Designing a minibinder for a Cro/CI family transcriptional regulator

The starting design is a 93-residue minibinder that lays two helices against a Cro/CI family transcriptional regulator from Enterobacterales.

Target sequence: MMTFTLRDYVSENGQVKAGKHLGVTQIAISKALRSGRHIFVNVSDGKVTAYETKPFPSKTKKQHGSSGFPAVCAQQDEV

Starting design: SPKPRAYSEEEIDEFVNTGTNEIEAKVDEAPEEELVEMVELAALGITDDMVPESAERAFDRLGRRMREELGERLPRRAYDVLRRNREEFRRRQ

A model of the two together, with the target as the first chain:
């Protein structure tokens, strides 16, 4: 299992492949990268998932948003 | 920000086609502000990820695909935001 920041994962793969691997759109990846959110990508056995953390202590003004735009919902490929 | 990389012609085509297809899927139902944001985020993907030579080709193809595939279905502001992002990218080089 290997873990990357979303930024490093995208630098390695490009936005299109990163989106495909995470089950989100390329534009969602662009939005996530510009959000200042702490997003990480786990790669294990061909499975790619993402998760988000927040800093401790918490100082973020926007955590996840109330809509469904964040890359945090990209846990694996589509079923 | 990510380290810029050189994109092959195939990678540029895939980037542009994927981005325009996503915009097209929303073009008839999304409010203007959302469409403008989608185009801006695609443009920012170019400026954040690509070296200047690749970025220029990507901007040319994105603009061309938007005009050819979407035309007047996109608001003028979407074309304006693409142009402004390209100009800002050039200014920063």
């Amino acid at each position: 299992m290997m873990t990357f920041t979303l930024r490093d994962y995208v630098s390695e793969n490009g936005q299109v492949k990163a989106g495909k691997h995470l089950g989100v759109t390329q534009i969602a990846i662009s939005k996530a990268l510009r959000s200042g959110r702490h997003i990480f990508v786990n790669v294990s056995d061909g499975k790619v998932t993402a998760y988000e953390t927040k800093p401790f202590p918490s100082k973020t003004k926007k955590q996840h948003g109330s809509s469904g735009f964040p890359a945090v919902c990209a846990q694996q490929d589509e079923v | 920000s990510p380290k810029p990389r050189a994109y092959s012609e195939e990678e540029i085509d895939e980037f542009v086609n994927t981005g325009t297809n996503e915009i097209e899927a929303k073009v008839d139902e999304a409010p203007e502000e959302e469409l403008v944001e989608m185009v801006e985020l695609a443009a920012l993907g170019i400026t954040d990820d690509m070296v200047p030579e690749s970025a220029e080709r990507a901007f040319d193809r994105l603009g061309r695909r938007m005009r050819e595939e979407l035309g007047e279905r996109l608001p003028r502001r979407a074309y304006d935001v693409l142009r402004r992002n390209r100009e800002e990218f050039r200014r920063r080089q």

All structures and binding effects here are computed, and only experiments could confirm them.

On binder helix 1, Glu14, Phe15 and Thr18 cover a target patch formed by Gln15, Val16 and Gln26, while Glu22 and Ile23 meet target Ile27. On helix 2, Met38 and Leu41 also contact Ile27, Glu37 pairs with target Lys31, and Leu44 and Asp48 engage target Arg34. The binder's N-terminal loop reaches target Arg7 and Ser11.

Each trial makes a mutation in the best design so far, called the reference, and is judged against it.

1. Should the L41K variant be considered a downgrade from the starting design? Result: Yes, a large predicted downgrade. Binder Leu41, on helix 2, rests against target Ile27, Ser30 and Lys31, and its backbone hydrogen-bonds to Ser30. With lysine, the binder cannot be placed reliably, so its new contacts are unknown. A positive charge probably fits poorly between a hydrophobic isoleucine and another lysine.

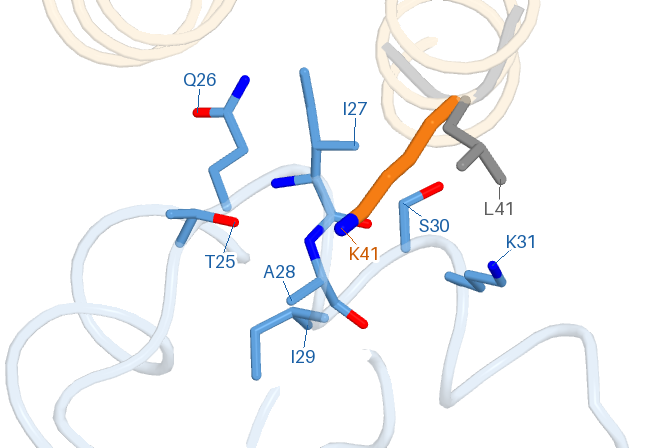
L41K laid onto the earlier pose, with the old side chain gray, the new one orange and target residues, including Ile27, Ser30 and Lys31, blue. Dashes in these pictures mark polar contacts in a single prediction; the text follows the consensus of the predictions, so the two can differ.

2. True or false: does G45A weaken predicted binding? Result: False; it hardly shifts, and Gly45 stays. Glycine and alanine at this helix 2 position both only graze target Gln15 and Ser30. A few contacts rearrange on helix 1, but the added methyl group seems to be accommodated without contributing much.

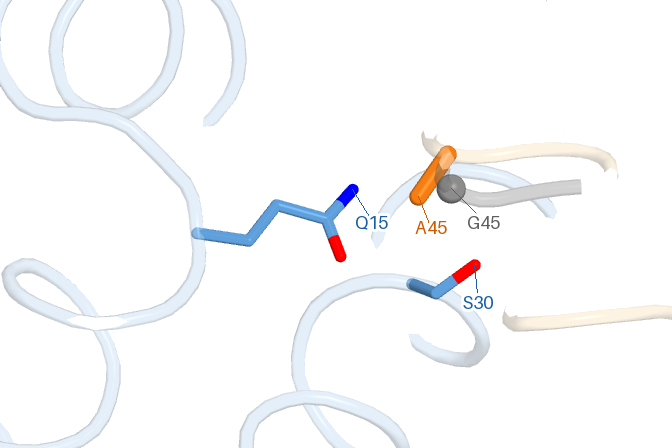
G45A with target Gln15 and Ser30.

3. If K3R is made, would you expect a stronger or weaker binder? Result: Much stronger in the prediction, and this variant becomes the reference. In the binder's N-terminal loop, Lys3 makes a backbone hydrogen bond to target Ser11, which Arg3 only brushes. Elsewhere, binder Glu22 trades a hydrogen bond with target Thr25 for one with the backbone of Gln26, and packs against that residue. These shifts do not readily explain so large a gain.

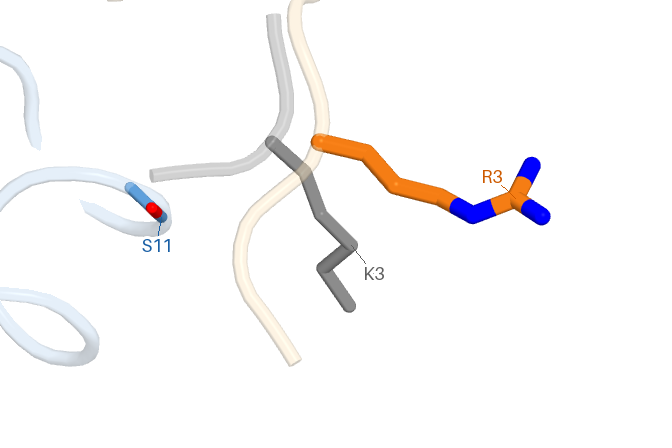
K3R beside target Ser11.

4. Does R5S count as a downgrade from the reference? Result: Yes, the computed loss is large. Binder Arg5, in the same loop, lightly touches target Ser11, Asn13 and Gly14, whereas serine makes no lasting contact. Amid other gains and losses, binder Pro2 leaves target Arg7 and binder Phe15 leaves target Gln15. The long arginine may help position the loop, though its own contacts are too faint to establish this.

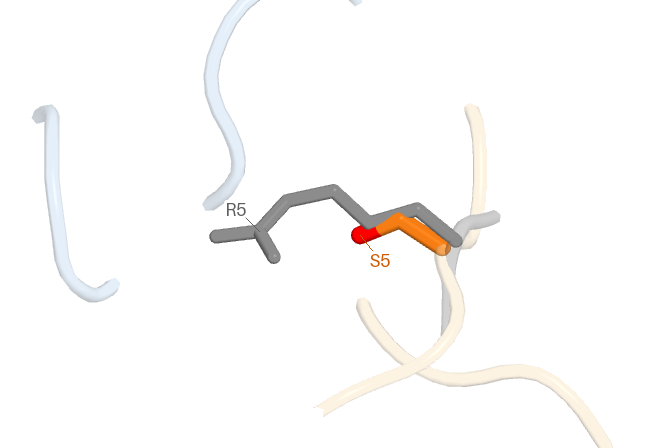
R5S, with the old binder laid onto the new pose and no target residue near enough to draw.

5. Is it true that F15Y makes a weaker binder? Result: False, it is predicted to bind more strongly, and F15Y joins K3R in the reference. Either ring on helix 1 lies against target Gln15, Val16 and Gln26, with a backbone hydrogen bond to Gln26. The tyrosine hydroxyl may suit this partly polar patch, but no new contact accounts for the gain.

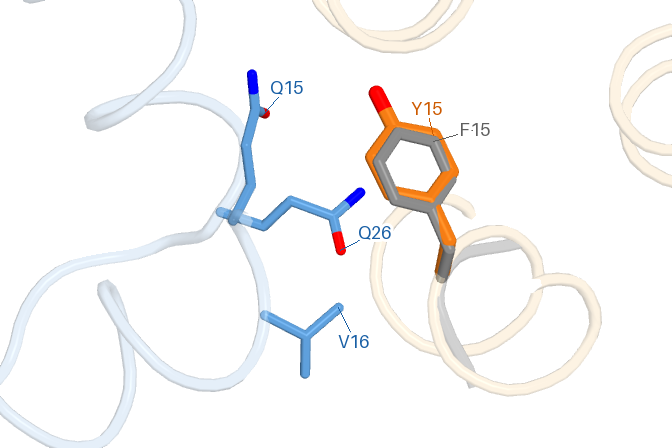
F15Y with target Gln15, Val16 and Gln26.

6. Would M38F give a stronger or weaker binder? Result: Weaker, as modelled. Both methionine and phenylalanine reach from helix 2 to target Ile27. The variant falls behind even though binder Glu14 gains a salt bridge to target Lys17 and binder Glu22 gains packing with Ile27. A rigid ring may fit this space less well than flexible methionine.

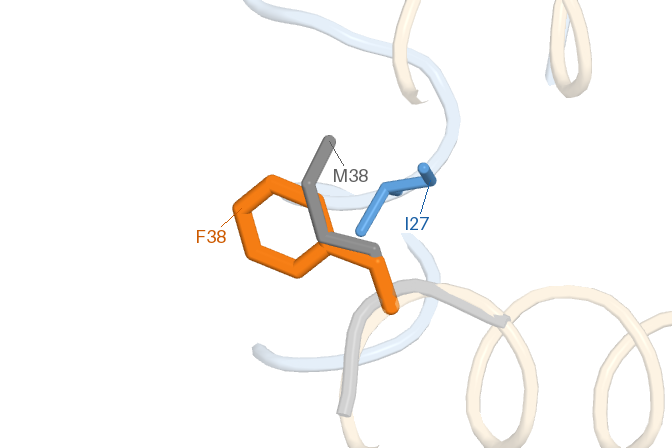
M38F beside target Ile27.

7. Should we regard I23Y as a step down from the reference? Result: Yes, a long step down in the prediction. Binder Ile23, on helix 1, makes a hydrophobic contact with target Ile27. The tyrosine variant has no dependable bound arrangement from which to read contacts. Its larger ring plausibly crowds the spot where both binder helices meet Ile27.

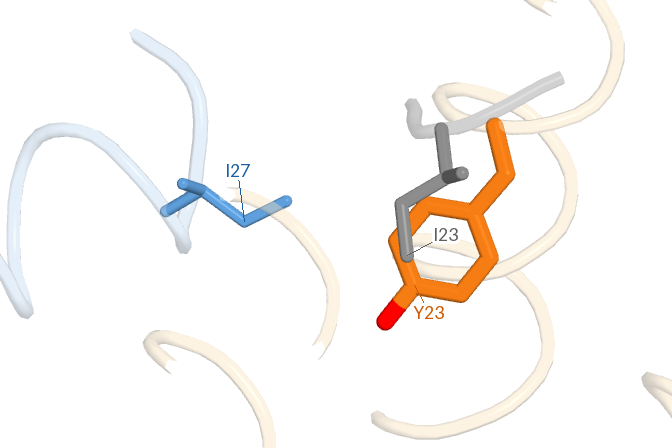
I23Y with target Ile27.

8. True or false: is the E14M variant a weaker binder? Result: False; computed binding is about the same, so Glu14 remains. In the reference, this helix 1 glutamate leans on target Val16, and methionine does likewise. The contact seems to need only a stretch of side-chain carbon, which both supply.

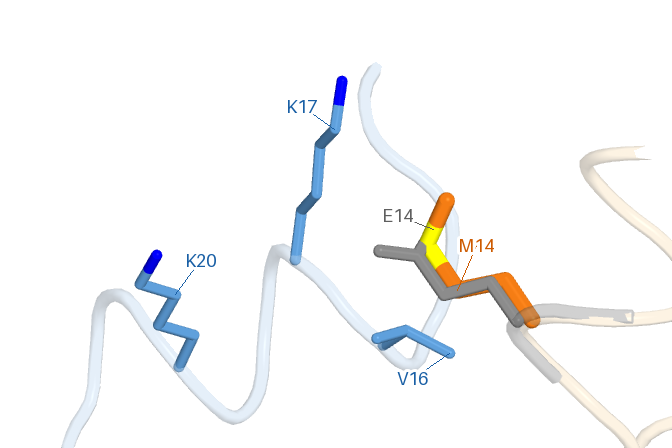
E14M with target Val16, Lys17 and Lys20.

9. With L41H, would you call the binder stronger or weaker? Result: Weaker, by prediction. Histidine keeps the backbone hydrogen bond to target Ser30 and the contact with Lys31, but loses leucine's packing against Ile27 and Ser30. New contacts from binder Ala42 to Ile27 and Gly45 to Ser30 do not make up the difference. Together with L41K, this suggests that the position needs a nonpolar side chain.

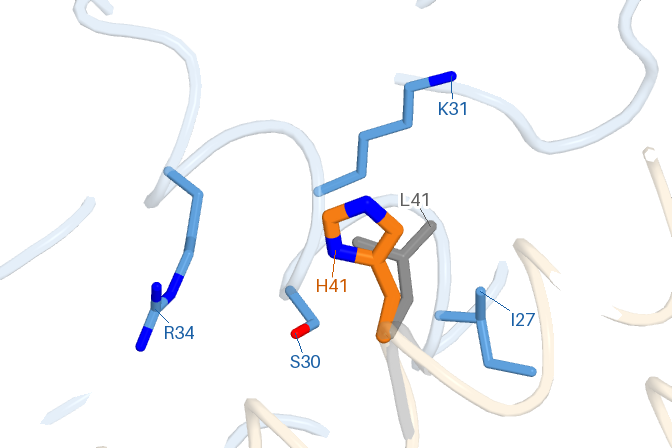
L41H among target Ile27, Ser30, Lys31 and Arg34.

10. Is the L82H variant a downgrade? Result: Yes, a predicted downgrade. Binder position 82 lies on helix 4, and neither residue there holds a contact with the target. At the interface, binder Thr18 loses target Val16 and binder Asp48 loses its salt bridge to target Arg34, although binder Leu41 now touches that arginine. The effect is presumably indirect, perhaps because polar histidine disturbs the binder's own packing.

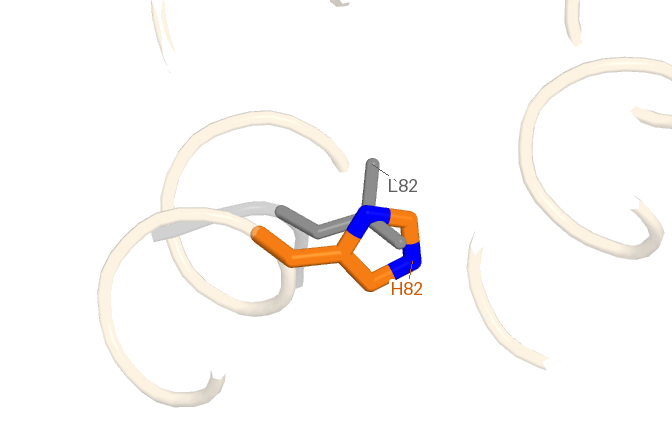
L82H, with no target residue close enough to show.

11. True or false: does D49P weaken the binder? Result: False; predicted binding barely moves, and the reference is unchanged. Binder Asp49, on helix 2, forms a salt bridge with target Arg7 and a hydrogen bond with Gln15, and proline gives up both. Target Arg34 loses binder Asp48 but gains Glu37 and Leu41, while binder Pro2 meets target Ser11. These new contacts may compensate, or the aspartate's bonds may be worth little.

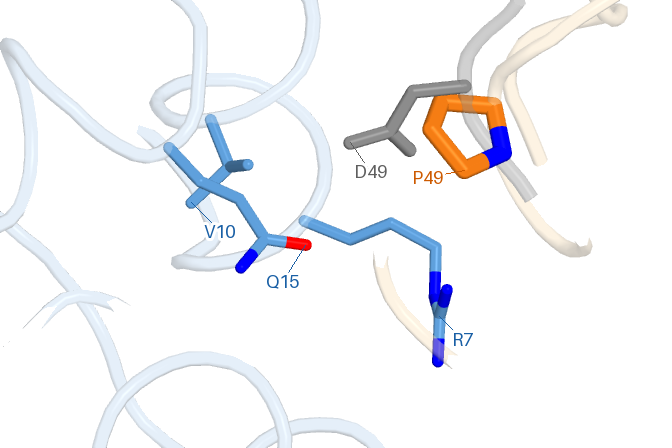
D49P with target Arg7, Val10 and Gln15.

12. If T18N is made, is the binder stronger or weaker? Result: Much weaker, as computed. Binder Thr18, on helix 1, fits against target Val16 and Gln26, which asparagine only skims. Threonine's branched shape and methyl group probably provide close packing that a polar amide cannot. An added contact between binder Glu22 and target Ile27 does not rescue the variant.

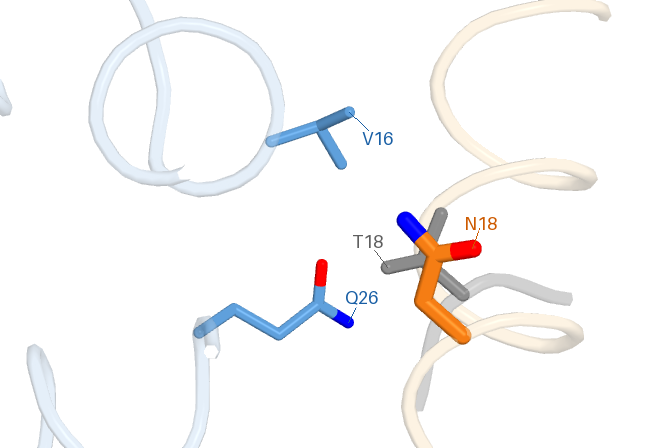
T18N beside target Val16 and Gln26.

13. Should Y15L be considered a downgrade from the reference? Result: Yes, a severe one in the model. Leucine retains the backbone hydrogen bond to target Gln26 but loses the ring's packing across Gln15, Val16 and Gln26. Among other shifts, target Arg34 switches its salt bridge from binder Asp48 to Glu40. Since phenylalanine and tyrosine both cover this patch, a broad aromatic face appears to be what matters.

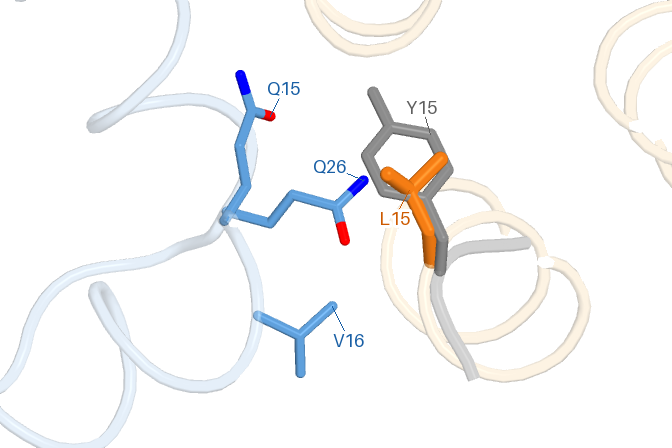
Y15L with target Gln15, Val16 and Gln26.

14. Is it true that E37G weakens binding? Result: False; the prediction is about level, and Glu37 is retained. Glycine removes the salt bridge from this helix 2 position to target Lys31 and puts nothing in its place. Charge pairs often add little when water competes for both partners, which may be the case here.

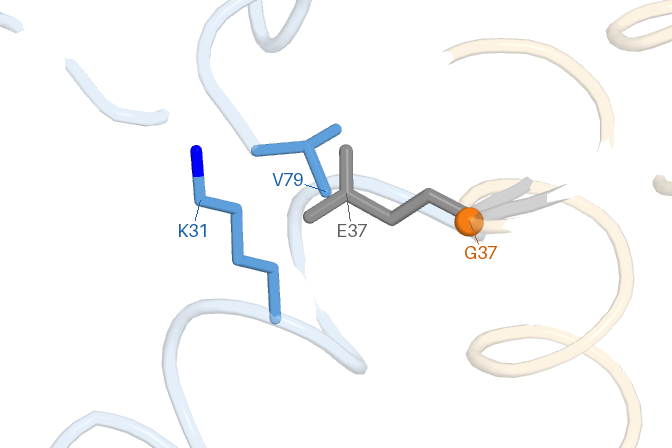
E37G with target Lys31 and Val79.

15. Would L44V leave the binder stronger or weaker? Result: Far weaker, by prediction. Binder Leu44, on helix 2, lies against target Arg34. The shorter valine loses that contact and only grazes target Ser30. Leucine's reach probably matters for covering the arginine side chain, and valine's lower preference for helices may add to the cost.

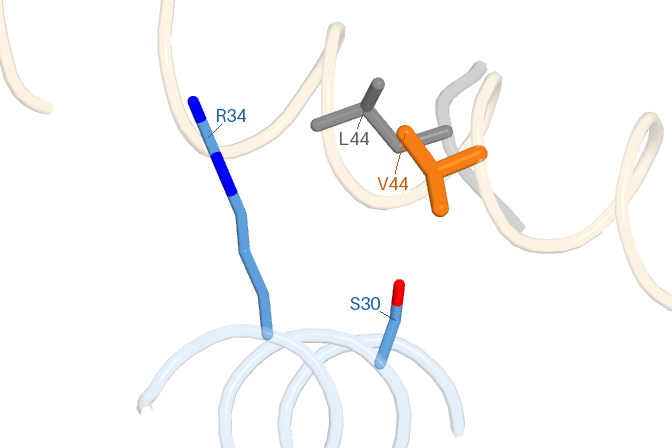
L44V with target Ser30 and Arg34.

16. Does M38L amount to a downgrade? Result: Yes, a large computed downgrade. Leucine still contacts target Ile27, as methionine does, and binder Glu22 gains packing there too, so the contacts alone do not explain the loss. With phenylalanine also falling short, the likely lesson is that this position depends on methionine's slender, unbranched shape as well as its hydrophobicity.

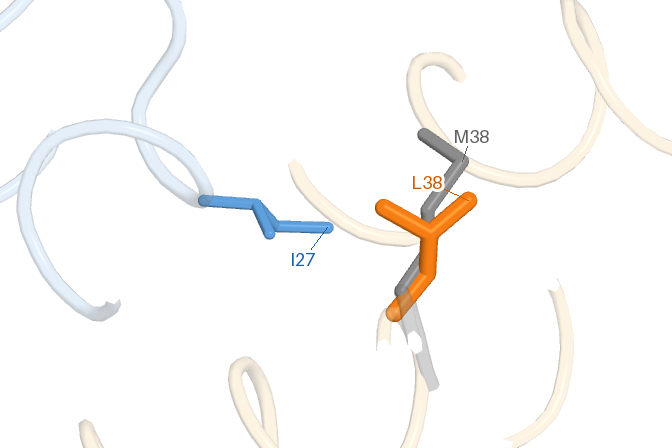
M38L beside target Ile27.

17. True or false: does D49E make a weaker binder? Result: False, modelled binding is stronger, and D49E is carried into the reference. Glutamate keeps aspartate's salt bridge to target Arg7 and hydrogen bond to Gln15, and also packs against Gln15. Its extra methylene group probably lets the acid reach its partners more comfortably while adding contact surface.

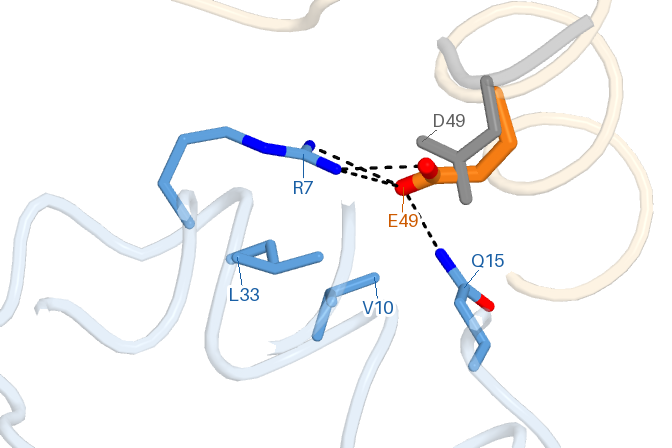
D49E with target Arg7, Val10, Gln15 and Leu33.

18. If E49K is made, would you expect stronger or weaker binding? Result: Much weaker, as predicted. Lysine preserves the hydrogen bond and packing with target Gln15, but the salt bridge to Arg7 disappears. Binder Ala42 picks up target Ile27 without offsetting the loss. Length alone seems insufficient, and a positive charge near Arg7 is likely to be repelled.

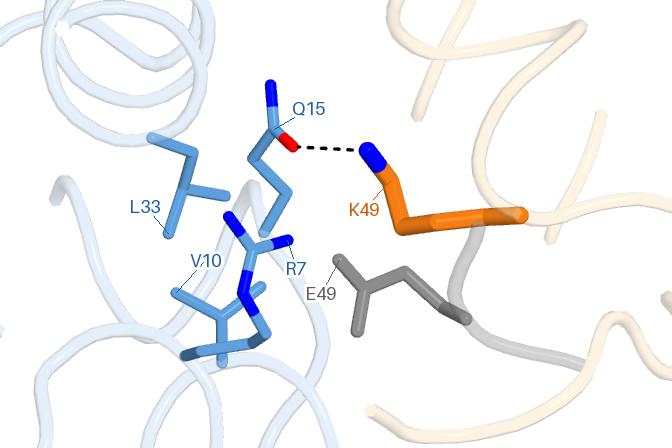
E49K with target Arg7, Val10, Gln15 and Leu33.

19. Should E49S be called a downgrade from the reference? Result: Yes, the predicted drop is large. Serine loses the salt bridge to target Arg7 and the hydrogen bond to Gln15, which it scarcely reaches. Because a neutral residue also fares badly, glutamate's own interactions appear valuable. Proline's earlier tie was with aspartate, which may be too short to gain as much from this site.

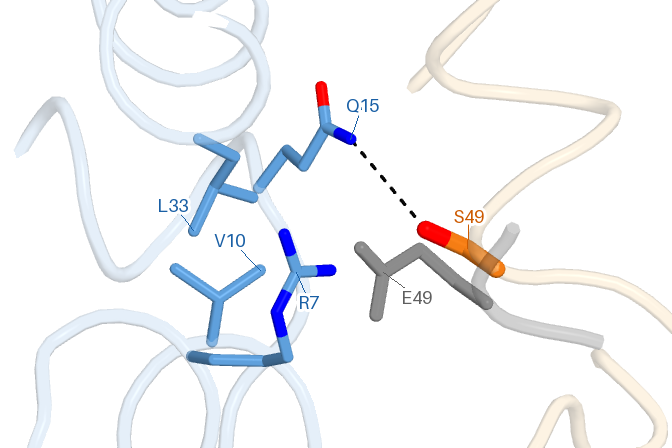
E49S with target Arg7, Val10, Gln15 and Leu33.

The best design overall is K3R+F15Y+D49E. It is predicted to bind far better than the starting design, and its interface is modelled with confidence.

Final design: SPRPRAYSEEEIDEYVNTGTNEIEAKVDEAPEEELVEMVELAALGITDEMVPESAERAFDRLGRRMREELGERLPRRAYDVLRRNREEFRRRQ

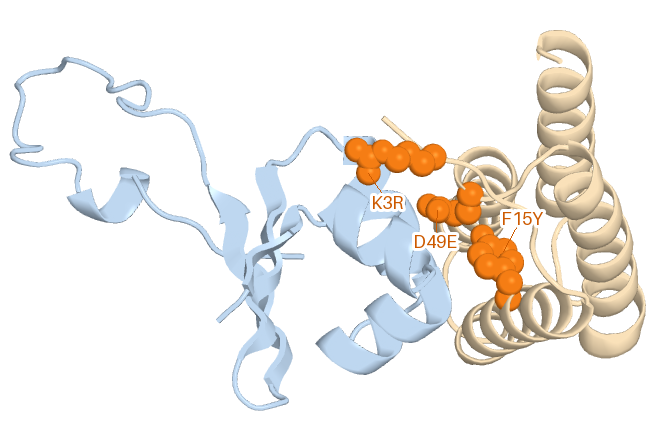
The whole final complex, with the target pale blue, the binder pale orange and the side chains that differ from the start as orange spheres.

For this target, the predictions favor closely fitted nonpolar side chains around its Ile27: isoleucine at binder position 23, methionine at 38 and leucine at 41. Nearby, they favor leucine at 44 to reach target Arg34. The target patch of Gln15, Val16 and Gln26 is best served by an aromatic ring at binder position 15, preferably tyrosine, with threonine at 18. At binder position 49, glutamate offers both the charge for target Arg7 and the length to pack against Gln15.

The predictions also favor arginine at binder positions 3 and 5 and leucine at 82, for reasons that direct contacts leave unclear, while positions 14, 37 and 45 tolerate the replacements tried. They argue against charged or polar residues at 41, bulky rings at 23 or 38, leucine at 15 or 38, asparagine at 18, valine at 44, and lysine or serine in place of glutamate at 49.